User: A lone tryptophan sits between the two cysteines of this bacterial glutaredoxin. What does a nanobody need to bind the surface around it?

Target: MNAKVIVYSTPSCPWCKRAKDYFKTNGIPFKDFDVSKDKAKAEEMVKKSGQMGVPVITIGSQVIVGFDKSKIDNLLGIH

Starting nanobody: EVQLLESGGGEVQPGGSLRLSCAASGFTISKRSVSWYRQAPGKQREWVSTIRSDGRTFYAESVKGRFTISRDNAKNTLYLQMSSLRAEDTAVYYCARPQKSDEFFHFGEELVWGQGTLVTVKP

Structure prediction before any mutation:
Amino acid sequence: MNAKVIVYSTPSCPWCKRAKDYFKTNGIPFKDFDVSKDKAKAEEMVKKSGQMGVPVITIGSQVIVGFDKSKIDNLLGIH
Amino acid sequence: EVQLLESGGGEVQPGGSLRLSCAASGFTISKRSVSWYRQAPGKQREWVSTIRSDGRTFYAESVKGRFTISRDNAKNTLYLQMSSLRAEDTAVYYCARPQKSDEFFHFGEELVWGQGTLVTVKP
């Protein structure tokens, strides 16, 4: 589990909370950016993902829109 | 009842300009994050641009520098000024807003959509 995990989220986003809880429960370190408060990170999220929706999760170079548990598990080697 | 009604579409030559309008009713356009999307024939609907309630604007990379999103709060109307139009900009253009979201679309959330207005850029 050496890949860097970044979550772009807002406080009111239910799937953002679910994604962060999943990482916490599985002991996966991650950086969380609140794009409702951090305008530079909001622009970064849009540039990486091509869209305005949250969550956006990056694992290394992979960009995942929404909480795609199967893809996340595969990228992180979670069984 | 929330409604969005697009207008201003038409035919234009490459390099040309158009301004699209989206008349909003049932909500105050300046109090919400509102967006433009487009759907080319045979393609999935894609995000184009957003203006947030605080006035900040965001653009897809494919339209940055050519399109400008704006609003007229007195008319409760959203605009998309399109310039330097290309054949790949041909699409039905829709305005939209999130149903319940704050300033960002929550993945899996339904949007409120207009009927769309067709833009055709002739080769």
């Amino acid at each position: 589990m050496n890949a860097k995990v970044i979550v772009y989220s807002t406080p009111s986003c239910p799937w953002c909370k679910r994604a962060k809880d999943y990482f916490k429960t599985n002991g996966i370190p991650f950086k969380d950016f609140d794009v409702s408060k951090d305008k530079a990170k909001a622009e970064e999220m849009v540039k990486k993902s091509g869209q305005m929706g949250v969550p956006v999760i990056t694992i290394g170079s992979q960009v995942i829109v929404g909480f795609d548990k199967s893809k996340i598990d595969n990228l992180l080697g979670i069984h | 009842e929330v409604q969005l009604l697009e207008s201003g579409g038409g035919e234009v030559q490459p390099g040309g300009s158009l301004r699209l309008s989206c008349a909003a009713s049932g909500f105050t356009i300046s109090k919400r994050s509102v967006s433009w999307y487009r759907q080319a024939p045979g393609k999935q609907r894609e995000w184009v641009s957003t203006i947030r309630s605080d006035g900040r604007t965001f653009y897809a990379e494919s339209v940055k520098g050519r399109f400008t999103i704006s609003r007229d709060n007195a008319k409760n109307t959203l605009y998309l000024q399109m310039s330097s139009l290309r054949a790949e900009d041909t699409a039905v253009y829709y305005c939209a807003r999130p149903q319940k979201s704050d300033e960002f679309f929550h993945f899996g959330e339904e949007l409120v959509w207009g009927q769309g207005t067709l833009v055709t850029v002739k080769p």

Reply: We can compare each variant with the parent sequence, meaning the best design so far. Every structure and effect on binding here is a computed prediction, not a measurement. Numbering runs sequentially along each chain, with no antibody scheme.

User: The starting nanobody has no reliable pose, so its CDR3 residue F105 has no defined contacts. What does F105L do?

Reply: The variant outperforms the start by a wide margin in silico and becomes the parent sequence. The L105 backbone hydrogen-bonds to the backbone of target M52 and V54. A smaller side chain probably lets the two chains pair closely.

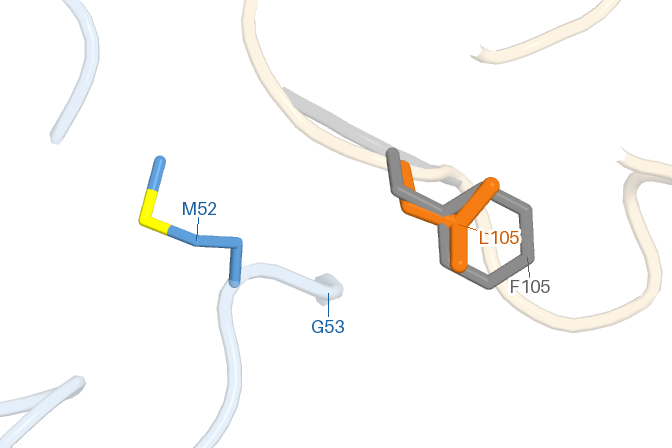
F105L beside target M52 and G53, with the old side chain gray, the new one orange and target residues blue. Each close-up shows one of several predicted models, with close polar atoms joined by dashes; the text follows the consensus of the predictions, so the two can differ.

User: What about L105W, at the position making those backbone bonds?

Reply: It underperforms in silico, so leucine stays. Tryptophan rests against target G53 and keeps the V54 bond but loses the M52 bond, suggesting that its bulk disturbs the pairing.

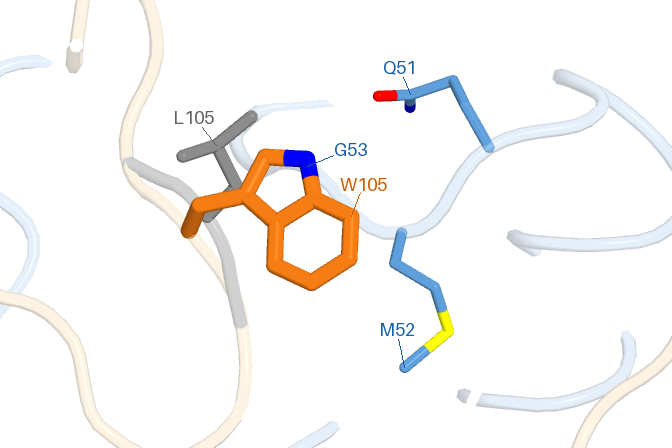
L105W with target Q51, M52 and G53.

User: In CDR2, R56 lies against target K39, another positive residue. How does R56F fare?

Reply: This edit outperforms the parent sequence in silico and is kept. F56 contacts target K39 and E43. Relief of charge repulsion is the likely benefit, although binder R52 now sits near K39.

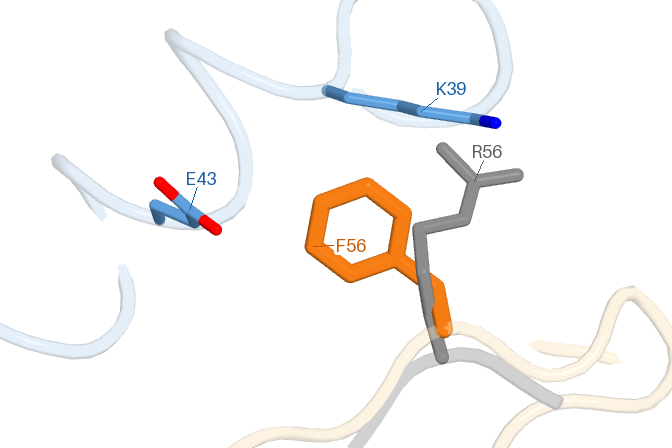
R56F near target K39 and E43.

User: L105 still pairs with target M52 and V54. What if L105F restores the original residue?

Reply: The reversal underperforms in silico and is dropped. Of those bonds, only the one to V54 survives, and binder F107 leaves target W15. Both aromatic residues tried here seem to fit the pairing less well than leucine.

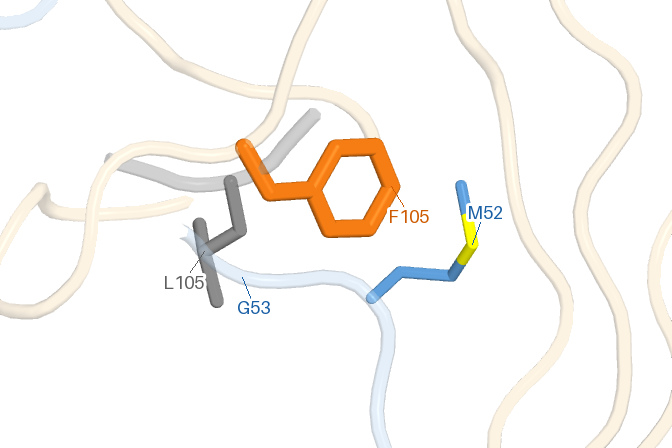
L105F next to target M52 and G53.

User: How about F58V, E103W and F104L together? Binder F58 touches target A42, E43, V46 and M52, while binder E103 grazes M52. Binder F104 nestles among target T10, V35, A42, M45, M52 and V54.

Reply: In silico, the combination underperforms, leaving the parent sequence unchanged. W103 reaches target A42 and M52, but V58 retains only M52, and L104 only T10, V35 and M52. Framework W47 also loses target G50. Shrinking both phenylalanines probably costs packing, though no edit can be blamed individually.

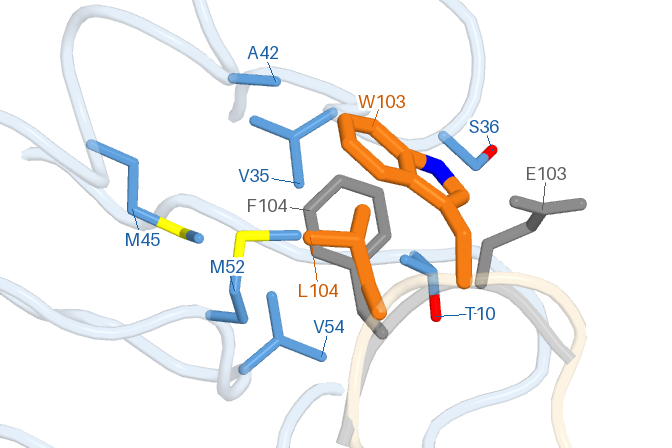
F104L and E103W among target T10, V35, S36, A42, M45, M52 and V54.

User: And T50W, F104L and L105R? CDR2's T50 touches target M52, F104 fills that largely nonpolar pocket, and L105 makes the backbone pair.

Reply: This variant underperforms heavily in silico and is discarded. W50 contacts target V46 and M52, L104 keeps just V35 and V54, and R105 leans on M52 while bonding only to V54. Binder F58 loses target M52, and binder R52 moves away from target K39. A poorly filled pocket and weaker pairing may both contribute.

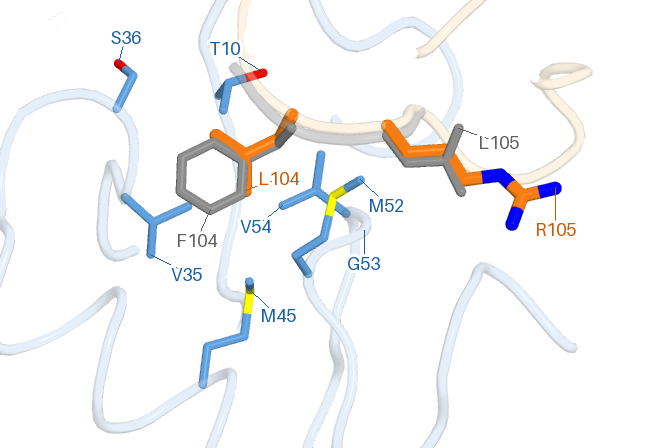
F104L and L105R with target T10, V35, S36, M45, M52, G53 and V54.

User: What does T50L do alone, where threonine meets target M52?

Reply: Leucine underperforms threonine in silico, so T50 remains. It touches the same methionine, and the contacts do not explain the difference.

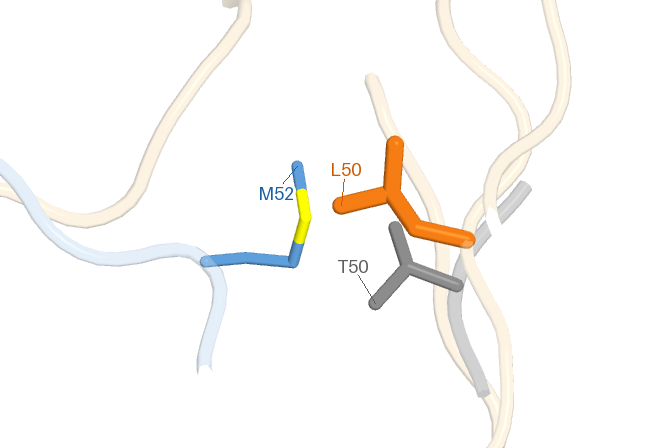
T50L beside target M52.

User: F56 lies against target K39 and E43. What happens with F56E?

Reply: The variant outperforms in silico and becomes the parent sequence. E56 touches target K39, and binder R52 is no longer close to that lysine. Binder F58 trades target V46 for K39, while F104 gains target S36. A negative charge plausibly suits the lysine's surroundings, although no salt bridge is predicted.

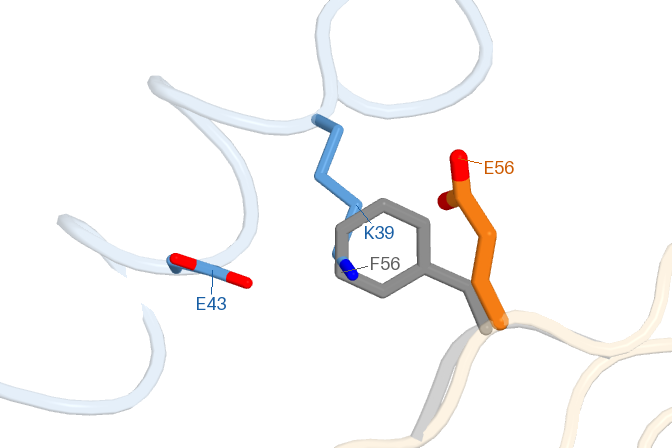
F56E with target K39 and E43.

User: CDR2's R52 hydrogen-bonds to the backbone of target S36. Does R52F matter?

Reply: It performs about the same in silico, and arginine stays. F52 contacts target M52, binder K64 forms a salt bridge with target E43, and F104 loses target S36. The gains may simply offset the losses.

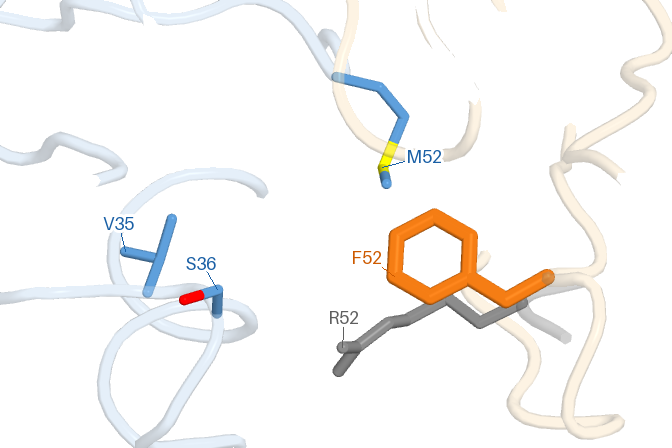
R52F near target V35, S36 and M52.

User: In CDR3, F107 touches target W15 and G66 and shares a backbone bond with V54. What about F107Q?

Reply: Glutamine outperforms phenylalanine in silico and is carried forward. It preserves those contacts and adds a hydrogen bond to the backbone of target F67. Its amide probably satisfies a polar group that a phenyl ring cannot.

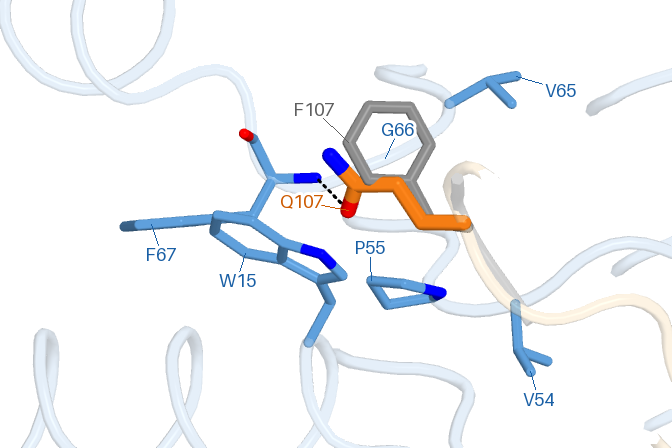
F107Q among target W15, V54, P55, V65, G66 and F67.

User: F104 now contacts target T10, V35, S36, A42, M45, M52 and V54. How does F104W compare?

Reply: It underperforms in silico, so F104 is retained. Tryptophan loses target S36 and V54, binder R52 loses its S36 bond, and binder F58 leaves target K39. The larger ring seems to fit the pocket less well.

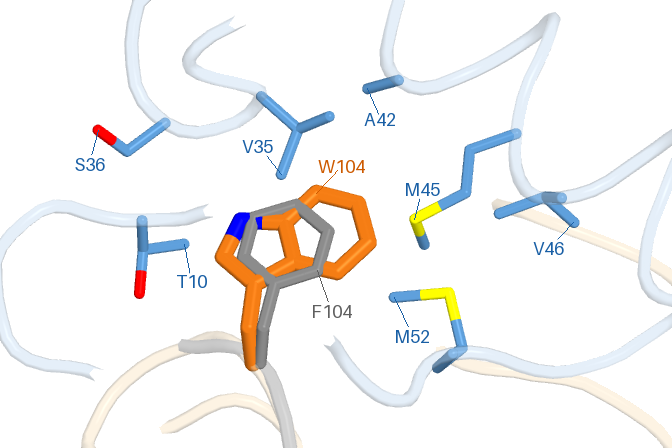
F104W with target T10, V35, S36, A42, M45, V46 and M52.

User: F58 rests on target K39, A42, E43 and M52. What follows from F58T?

Reply: The variant underperforms in silico and is set aside. T58 only brushes target V46 and M52. Binder R52 and F104 lose target S36, and framework E61 loses target K47. Binder R52 gains target M52 and binder D54 forms a salt bridge with K39, but these apparently cannot replace the lost packing.

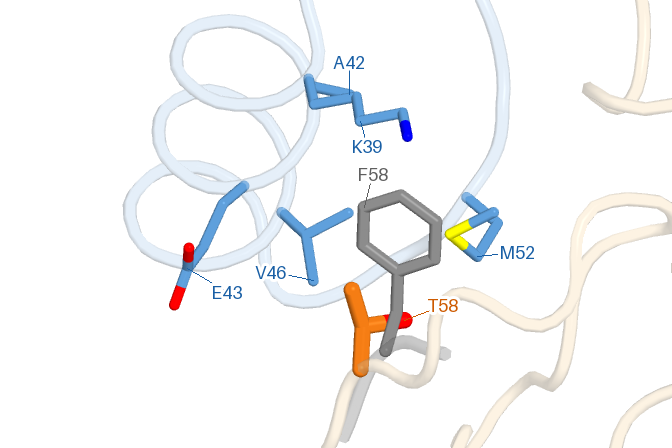
F58T beside target K39, A42, E43, V46 and M52.

User: Consider E56F, F58L and K100G together. E56 touches target K39, F58 covers that same patch, and CDR3's K100 has no persistent contact.

Reply: Together they outperform the parent sequence in silico, and all are kept. F56 contacts target K39 and E43, L58 contacts E43 and M52, and G100 still has no steady partner. Binder D102 now touches and hydrogen-bonds to target T10, R52 shifts its bond from target S36 to V35, and F104 loses target S36 and A42. Glycine may let CDR3 settle differently, but the edits' contributions cannot be separated.

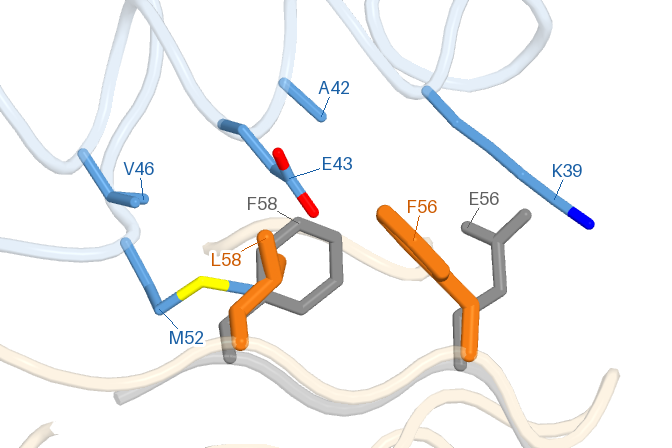
F58L and E56F with target K39, A42, E43, V46 and M52.

User: Q107 touches target W15 and G66 and bonds to the backbone of V54 and F67. What does Q107P do?

Reply: In silico it underperforms by a large margin, so glutamine stays. P107 contacts target W15 and P55 but makes neither hydrogen bond. Binder D102 also loses target T10, and binder H106 loses its bond to target S12. Proline lacks a backbone NH and restricts the loop's shape, which probably disrupts this whole stretch.

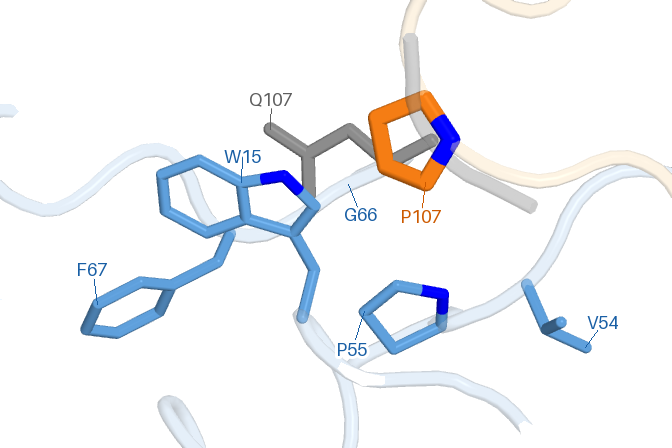
Q107P near target W15, V54, P55, G66 and F67.

User: T50 still meets target M52. How about T50M?

Reply: It is about level with the parent sequence in silico and is not adopted. M50 keeps that contact. Binder R52 gains a bond to target S36 and D54 a salt bridge to target K39, while L58 loses target M52 and H106 its bond to target S12. These shifts may cancel out.

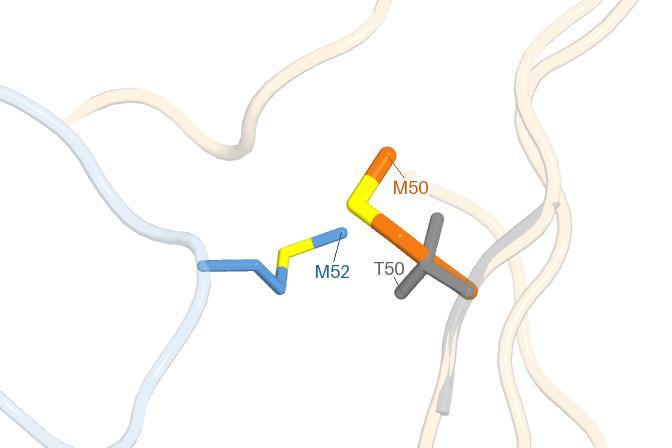
T50M next to target M52.

User: R52 bonds to the backbone of target V35. What about R52K?

Reply: Performance is essentially unchanged in silico, and R52 remains. Lysine only skims target V35 and S36, while binder D54 forms a salt bridge with target K39 and F104 regains target A42. As with R52F, the arginine's hydrogen bond appears replaceable.

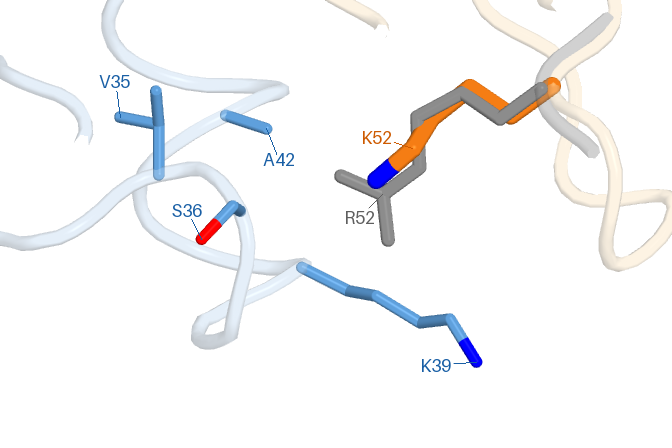
R52K with target V35, S36, K39 and A42.

User: Which design is best overall, and what does this target want from a binder?

Reply: The best design carries R56F, F58L, K100G, F105L and F107Q. It far outperforms the start in silico and has a confidently predicted interface.

Its sequence is: EVQLLESGGGEVQPGGSLRLSCAASGFTISKRSVSWYRQAPGKQREWVSTIRSDGFTLYAESVKGRFTISRDNAKNTLYLQMSSLRAEDTAVYYCARPQGSDEFLHQGEELVWGQGTLVTVKP

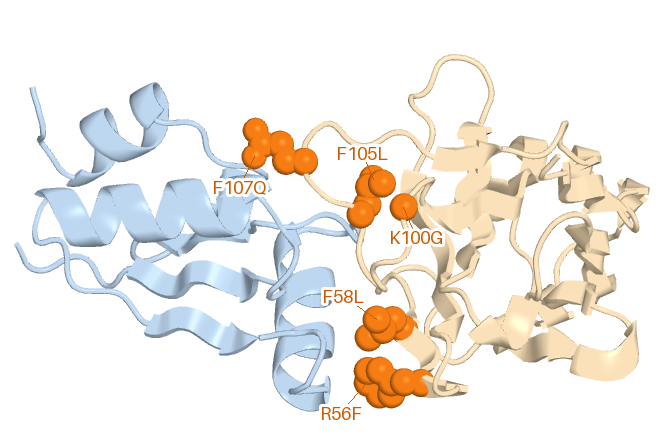
The whole final complex, with the target pale blue, the binder pale orange and side chains that differ from the start as orange spheres.

The predictions favor a CDR3 that pairs its backbone with target M52 and V54. Leucine suits binder position 105, phenylalanine at 104 fills the nonpolar pocket, and glutamine at 107 lies against target W15 while bonding to F67. Binder D102 and H106 add hydrogen bonds around target T10 and S12, and framework W47 and E61 extend the packing.

In CDR2, they favor phenylalanine or glutamate over arginine at 56, facing target K39, and a sizeable hydrophobic residue at 58. Position 50 accepts threonine or methionine better than leucine, and 52 tolerates both replacements tried. They disfavor aromatics at 105, tryptophan at 104, threonine at 58, the tested combinations that shrink F104, and especially proline at 107.